Target, a GIY-YIG nuclease family protein from Gammaproteobacteria (possibly a single domain of it): MSDEWHLYVLHCADGRLYAGISTDPQRRLGEHAAGGQRAAKALRGKGPFAVVFTQLIGSRAEAQRAEYRFKQLTRPQKNKVIDQACFNWLDDA

Starting nanobody: DVQLVESGGGSVQAGGSLRLSCAASGKVQFVILYGWFRQAPGKEREGVAAGRSYRDKTYYADSVKGRFTVSLDNAENTVYLQMNSLKPEDTALYYCAATTESSPERLAPRSYQYWGQGTQVTVSS

The predicted pose of the binder on its target:
């Protein structure tokens, strides 16, 4: 439904983190791993991937905002979110 | 879609050590956290330890800190629980579990969707 969007984070083979949004993160990871036209261009050749974080956010617009804010975090801040298994995306940094 | 098979259980004297193994297969790339749980007769299943390969993060129940160590072998998709200084109260059926769930509570059984059949650990005085 419209309020079932998740933020998800992948750990790539080169050590980088990739953040995205989806209503079905497991399906989306499968698309990235397959490498076809449905895969994000930034992830081509970067597999294998592992999911290191997911969080249900809500609407697509809310999830887009959460994704944007997560991408603005430094790597140590991203690691803290992953370690705590909770992203307070509505809070001012 | 994640299968977990535990091994390594057995009987040991108090003060001894055992190493449990958990072979994971299937859609392991979706697993956010692996956990070890135990259940003694007449008691609720309780979280013992949990771990993830990303940055080798581990978590422990207070009752086992300093005695148990969880580790992961990503190449073999195998999770280990090294149990040292075992006590009779550690006697239980030990389960390996995995979660793909958003924001899991690390040591809460309800946060885990995939479970092994368990391996018995018996510690005699």
């Amino acid at each position: 439904m419209s309020d079932e969007w998740h933020l998800y984070v992948l750990h790539c083979a080169d050590g980088r983190l990739y953040a995205g949004i989806s209503t079905d993160p497991q399906r989306r990871l499968g698309e990235h791993a397959a490498g076809g036209q449905r895969a994000a261009k930034a992830l081509r050749g970067k597999g294998p991937f592992a999911v290191v974080f997911t969080q249900l956010i809500g609407s697509r617009a809310e999830a887009q905002r959460a994704e944007y804010r997560f991408k603005q975090l430094t790597r140590p801040q991203k690691n803290k979110v992953i370690d705590q298994a909770c992203f307070n995306w509505l809070d001012d940094a | 879609d994640v299968q977990l098979v535990e091994s390594g259980g057995g009987s040991v004297q108090a003060g001894g050590s055992l190493r449990l193994s958990c072979a994971a297969s299937g859609k392991v790339q979706f697993v956010i956290l692996y956990g070890w749980f135990r259940q003694a007769p007449g008691k609720e299943r309780e979280g013992v330890a949990a771990g993830r390969s990303y940055r080798d993060k581990t978590y422990y129940a207070d009752s086992v800190k300093g005695r148990f160590t969880v580790s992961l072998d990503n190449a073999e998709n195998t999770v280990y629980l090294q149990m040292n200084s075992l006590k009779p109260e550690d006697t239980a059926l030990y389960y390996c579990a995995a979660t793909t769930e958003s924001s899991p509570e690390r040591l809460a059984p309800r946060s885990y969707q995939y479970w092994g059949q368990g391996t018995q650990v018996t510690v005699s005085s």

The site on the target spans strand residues His11, Leu17 and Phe49 to Thr54, helix residues Gln26, Leu29, Arg75, Asn79 and Ile82 to Gln84, and loop residues Ala85 and Cys86. Numbering runs sequentially along each chain rather than by an antibody scheme. Every structure here is a model, and every outcome is a prediction drawn from those models. Each mutant is built on, and compared with, the best design so far. At first that is the starting nanobody, which cannot be reliably placed on the target.

The mutant p.Arg55Tyr+p.Ser102Glu, which alters CDR2 and CDR3, is predicted to be harmful. It removes a positive charge and adds a negative one, but neither design docks convincingly, so no contact explains the loss and neither mutation can be singled out.

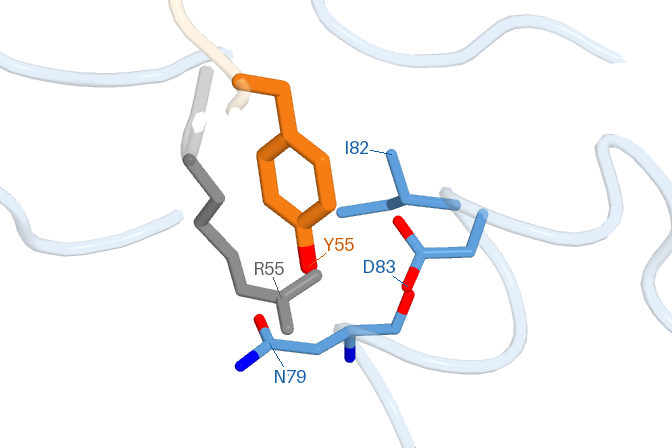
The p.Arg55Tyr mutation near target Asn79, Ile82 and Asp83, with the old side chain gray, the new one orange and target residues blue. Only one of the repeated predictions is pictured each time, with dashes for its possible hydrogen bonds; some don't hold up in repeat predictions, and the text doesn't count them.

With p.Arg52Phe in CDR2, the modelled interface deteriorates. An aromatic ring replaces a flexible, charged side chain, and the placement stays too uncertain to show why that hurts.

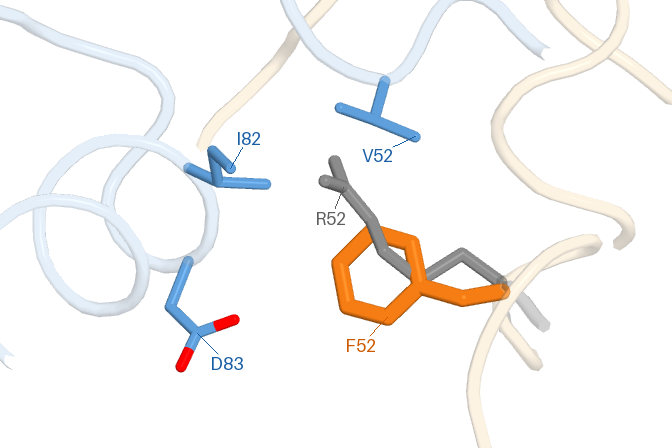
The p.Arg52Phe mutation near target Val52, Ile82 and Asp83.

In CDR1, p.Phe30Tyr is expected to reduce affinity. The ring gains only a hydroxyl, and again there are no trustworthy contacts to compare. The starting nanobody remains the best design so far.

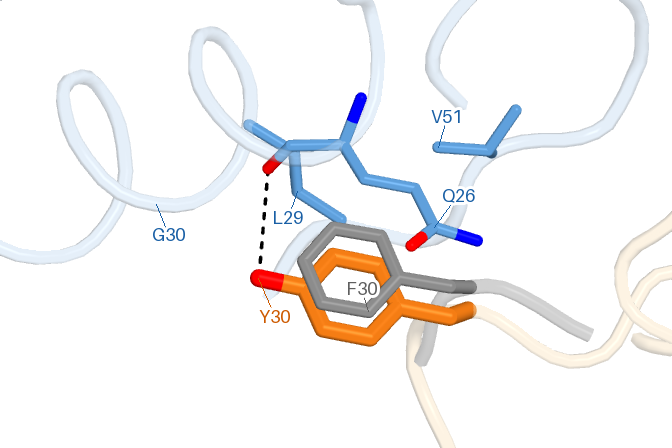
The p.Phe30Tyr mutation near target Gln26, Leu29, Gly30 and Val51.

The CDR3 mutation p.Pro104Arg is expected to enhance affinity greatly, and it is carried forward. The nanobody now takes a defined position on the target. Arg104 itself only grazes target Gln84, Ala85 and Cys86, which hardly accounts for so large a gain. Removing proline's backbone constraint may let the loop settle into a shape that fits.

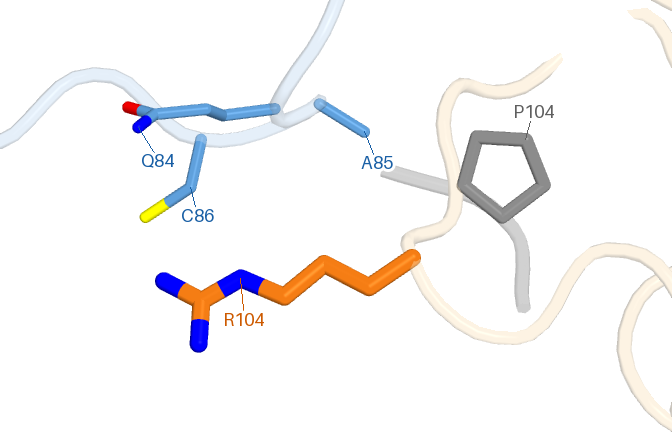
The p.Pro104Arg mutation near target Gln84, Ala85 and Cys86, with the old binder laid onto the new pose.

In CDR2, p.Arg55Lys is predicted to be harmful. Arg55 rests against target Asn79 and forms a salt bridge with Asp83, whereas lysine merely brushes Asn79. Positive charge alone seems insufficient, and arginine's longer reach and broad guanidinium group probably matter.

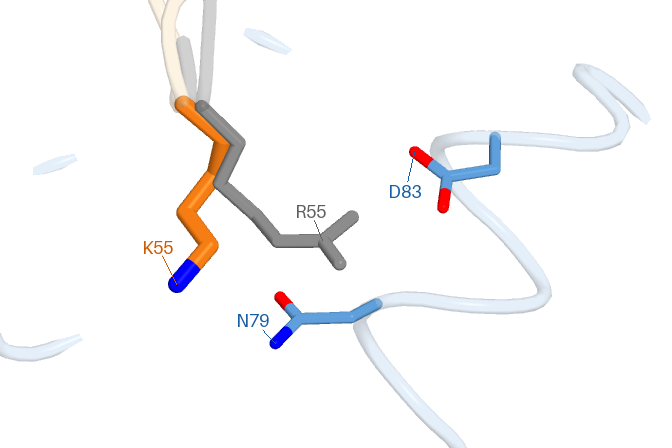
The p.Arg55Lys mutation near target Asn79 and Asp83.

The modelled interface deteriorates sharply with p.Ile32Tyr in CDR1. Ile32 lies against the target strand at Val51, Val52 and Phe53, and with tyrosine the nanobody loses its defined position. A long aromatic side chain probably cannot fit where the compact isoleucine does.

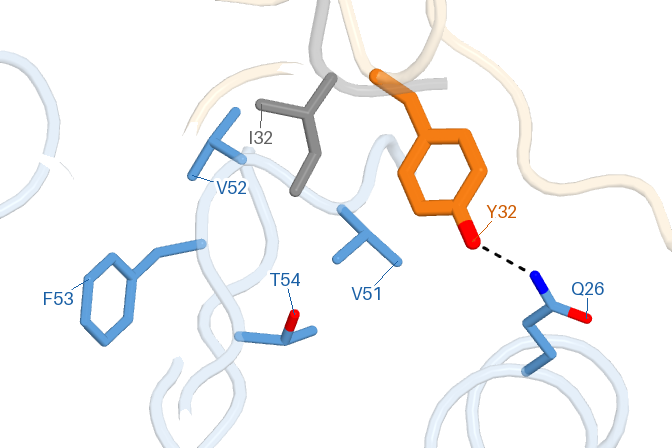
The p.Ile32Tyr mutation near target Gln26 and Val51 to Thr54.

In CDR3, p.Ala108Asp is predicted to be harmless, though no real help. Neither residue makes lasting contact with the target, which may be why the added charge is tolerated. Binder Arg104 gains a hydrogen bond to the backbone of target Gln84 without appreciable benefit, and the mutation is not kept.

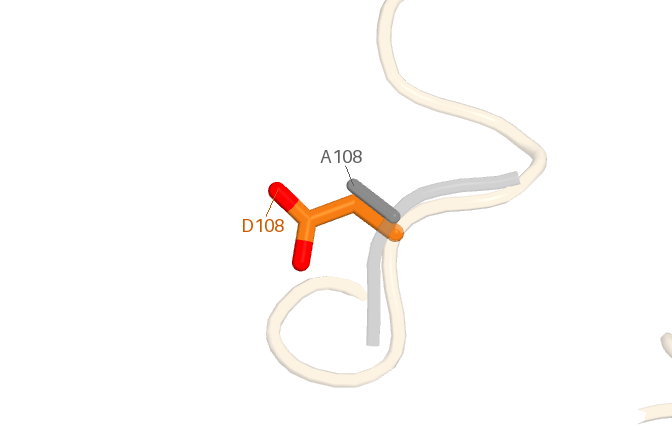
The p.Ala108Asp mutation, with no target residue close enough to be drawn.

The CDR2 mutation p.Tyr54Phe is expected to reduce affinity severely. Tyr54 nestles among target His11, Leu17, Val52, Asn79 and Ile82, and hydrogen-bonds to Arg75 and Asn79. Phenylalanine lacks only the hydroxyl, yet no reliable docking survives, suggesting that these polar bonds help anchor the nanobody.

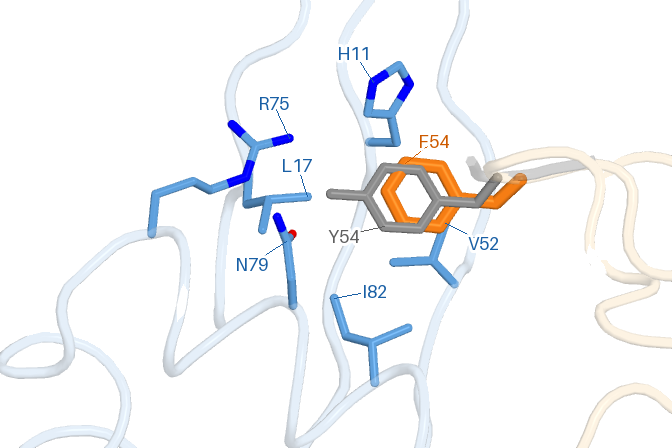
The p.Tyr54Phe mutation among target His11, Leu17, Val52, Arg75, Asn79 and Ile82.

With p.Phe30Ala in CDR1, the modelled interface improves, and this mutant becomes the best design so far. Phe30 leans on target Gln26, Leu29 and Val51. Alanine keeps only the Gln26 contact, while binder Thr100 in CDR3 now also meets Gln26. The ring may have been crowding the loops as they approach this helix, which would fit the earlier setback with tyrosine.

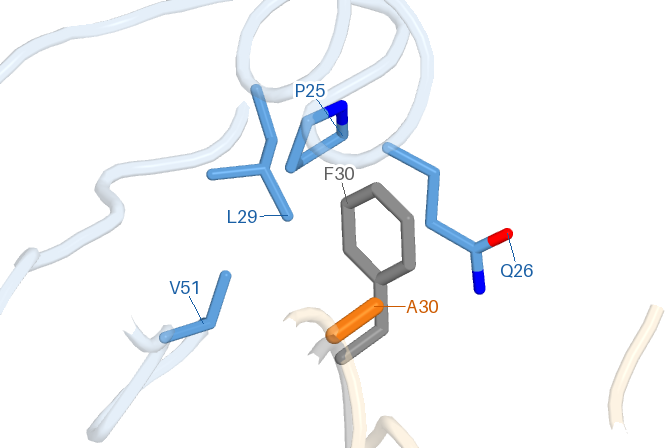
The p.Phe30Ala mutation near target Pro25, Gln26, Leu29 and Val51.

In CDR2, p.Tyr54Trp is predicted to be very harmful. Tryptophan touches the same target residues as tyrosine, namely His11, Leu17, Val52, Asn79 and Ile82, but the hydrogen bonds to Arg75 and Asn79 disappear. Together with the phenylalanine result, this suggests that the pocket needs a well-placed hydroxyl as well as a ring.

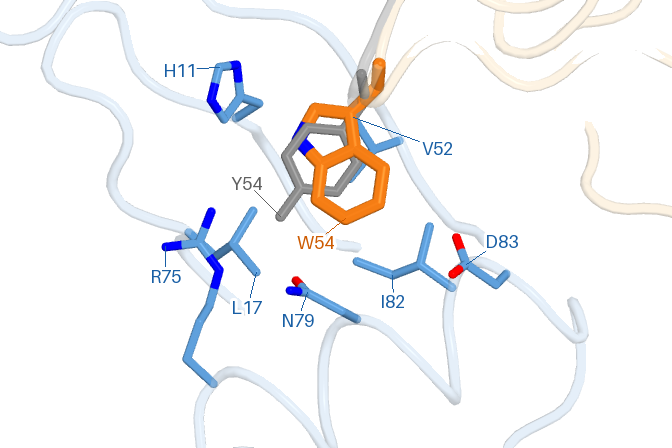
The p.Tyr54Trp mutation among target His11, Leu17, Val52, Arg75, Asn79 and Ile82.

For p.Ile32Leu+p.Arg52Leu, in CDR1 and CDR2, the modelled interface deteriorates badly. Beforehand, Ile32 covers target Val51, Val52 and Phe53, and Arg52 forms a salt bridge with Asp83. Afterwards the nanobody has no dependable placement. Leucine branches differently from isoleucine and cannot replace arginine's charge, so either mutation or both could be responsible.

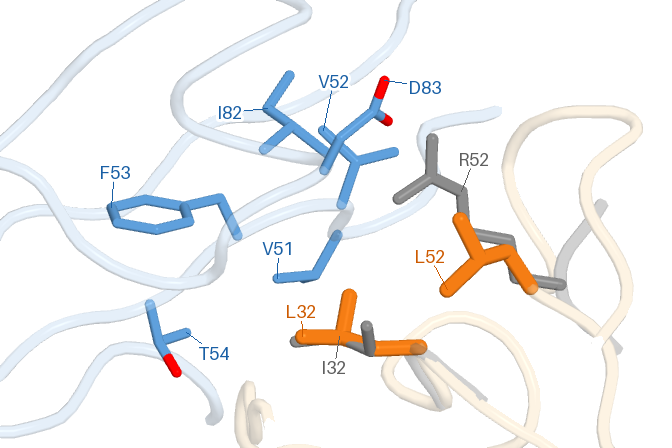
The p.Ile32Leu+p.Arg52Leu mutant laid onto the earlier design's pose, near target Val51 to Thr54, Ile82 and Asp83.

A large drop in affinity is expected from p.Gln29Tyr in CDR1. Gln29 sits against target Phe49 and hydrogen-bonds to its backbone, while its own main chain bonds to that of Val51. With tyrosine the docking becomes uncertain. The bulky ring probably cannot stand in for an amide along this strand edge.

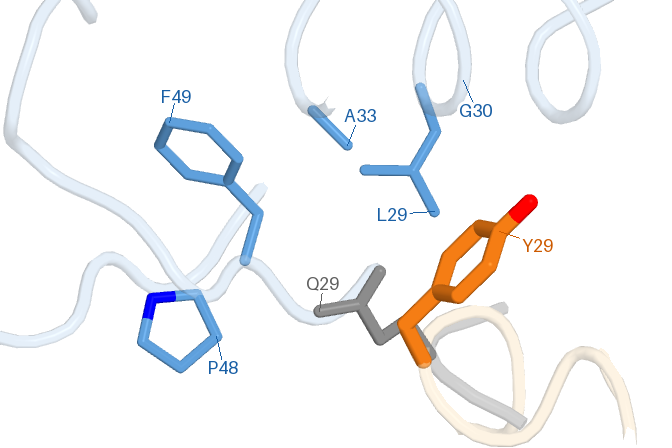
The p.Gln29Tyr mutation near target Leu29, Ala33, Pro48 and Phe49.

In CDR2, p.Arg55His is predicted to be strongly harmful. Histidine stays against target Asn79 and even adds a hydrogen bond to it, but arginine's salt bridge with Asp83 is gone. As with lysine, the loss of that pairing is the likely cost, since histidine is short and mostly uncharged.

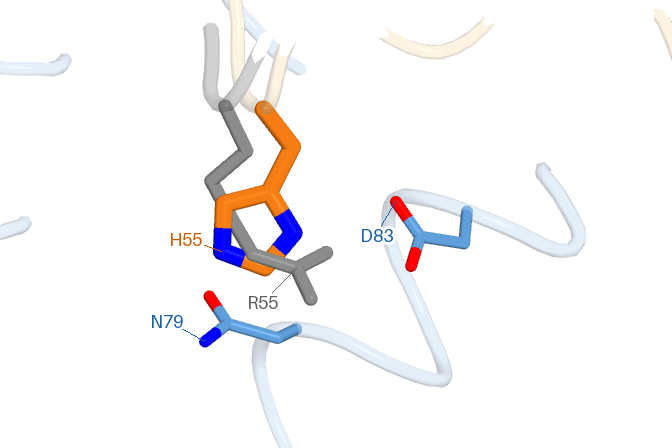
The p.Arg55His mutation near target Asn79 and Asp83.

The CDR3 mutation p.Ser102Lys makes the modelled interface deteriorate steeply. Ser102 tucks against target Phe53 and Ala85. Its backbone hydrogen-bonds to Thr54, and its hydroxyl bonds to the Thr54 backbone. With lysine no credible arrangement remains, probably because so close an approach leaves no room for a long, charged side chain.

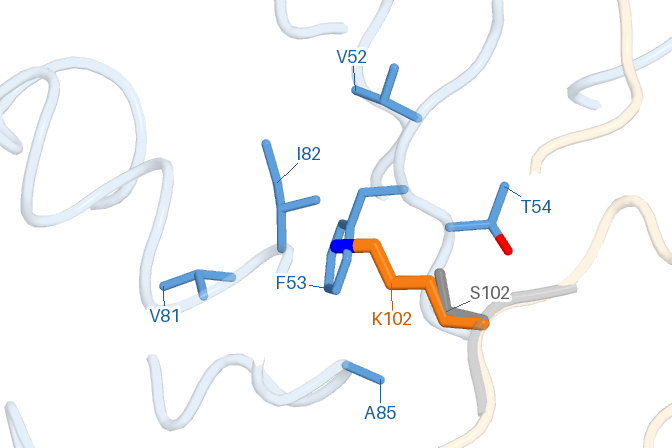
The p.Ser102Lys mutant laid onto the earlier design's pose, near target Phe53, Thr54, Ile82 and Ala85.

Across CDR2 and CDR3, p.Arg55His+p.Ser102His is expected to reduce affinity heavily. The nanobody can no longer be placed with confidence, so neither Arg55's bridge to target Asp83 nor Ser102's bonds to Thr54 have a reliable counterpart. His55 alone is already damaging but still docks, which suggests that His102 adds a disruption of its own.

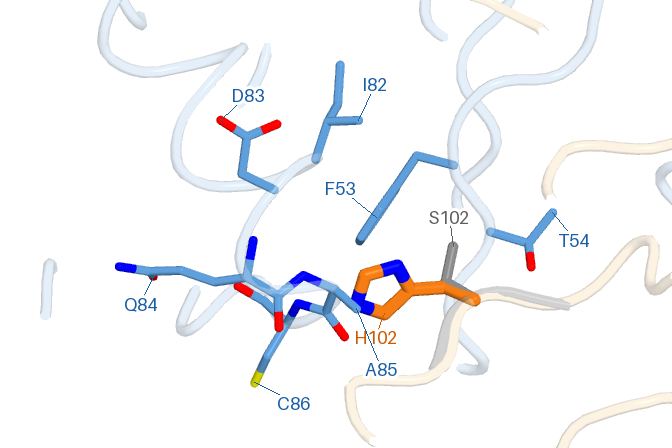
The p.Ser102His mutation near target Phe53, Thr54 and Ile82 to Cys86, with the mutant laid onto the earlier design's pose.

In CDR1, p.Gln29Asn+p.Leu33Ile is predicted to be helpful, and both mutations are kept. Asparagine preserves the hydrogen bonds to the backbone of target Phe49 and Val51, although it no longer rests against Phe49. Neither leucine nor isoleucine at binder position 33 makes steady contact with the target. These contacts do not explain the gain, and neither mutation can be credited alone.

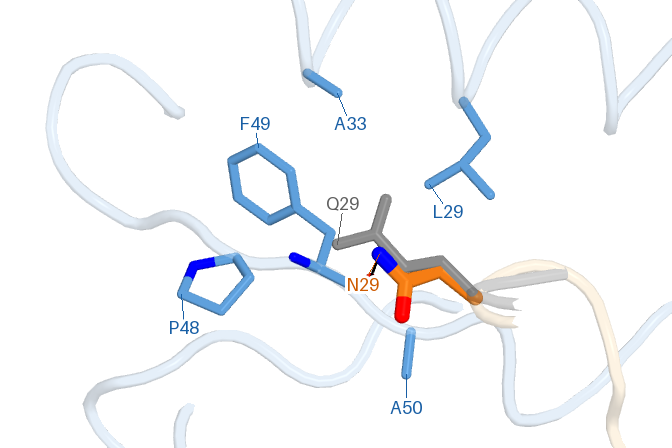
The p.Gln29Asn mutation near target Leu29, Ala33, Pro48, Phe49 and Ala50.

The best design overall carries p.Gln29Asn+p.Phe30Ala+p.Leu33Ile+p.Pro104Arg. It is expected to bind far better than the starting nanobody, although confidence in its modelled interface is only moderate.

Final nanobody: DVQLVESGGGSVQAGGSLRLSCAASGKVNAVIIYGWFRQAPGKEREGVAAGRSYRDKTYYADSVKGRFTVSLDNAENTVYLQMNSLKPEDTALYYCAATTESSRERLAPRSYQYWGQGTQVTVSS

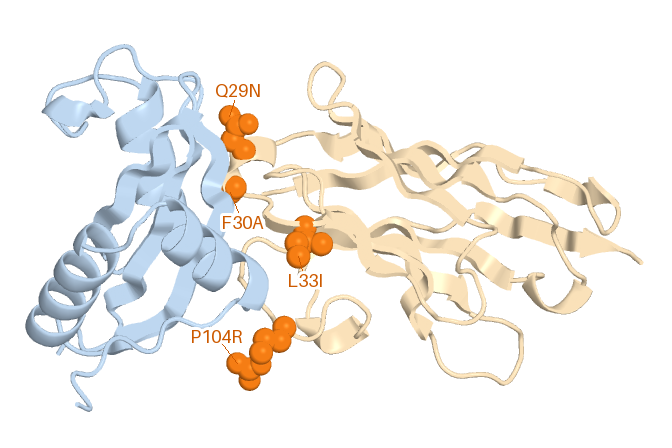
The whole final complex, with the target pale blue, the binder pale orange and the side chains that differ from the start shown as orange spheres.

Against this target, the predictions favor tyrosine at binder position 54, with its ring among target His11, Leu17, Val52 and Ile82 and its hydroxyl available to Arg75 and Asn79. They also favor positive charge around target Asp83, which forms salt bridges with binder Arg52, Arg55 and Lys57 and accepts a hydrogen bond to its backbone from Arg106. Position 55 does best with arginine specifically, while Lys57 and Arg106 are untested by mutation.

Along the target strand from Phe49 to Thr54, the models prefer compact side chains: an amide at binder position 29, isoleucine at 32 and serine at 102. Near target Gln26 they prefer alanine at binder position 30, alongside Thr100. At binder position 104, arginine does far better than proline, perhaps through loop shape. The changes predicted to be worth avoiding are aromatic rings at binder positions 29, 30 and 32, larger side chains at 102, removal of the Tyr54 hydroxyl, and substitutions that break a salt bridge to target Asp83.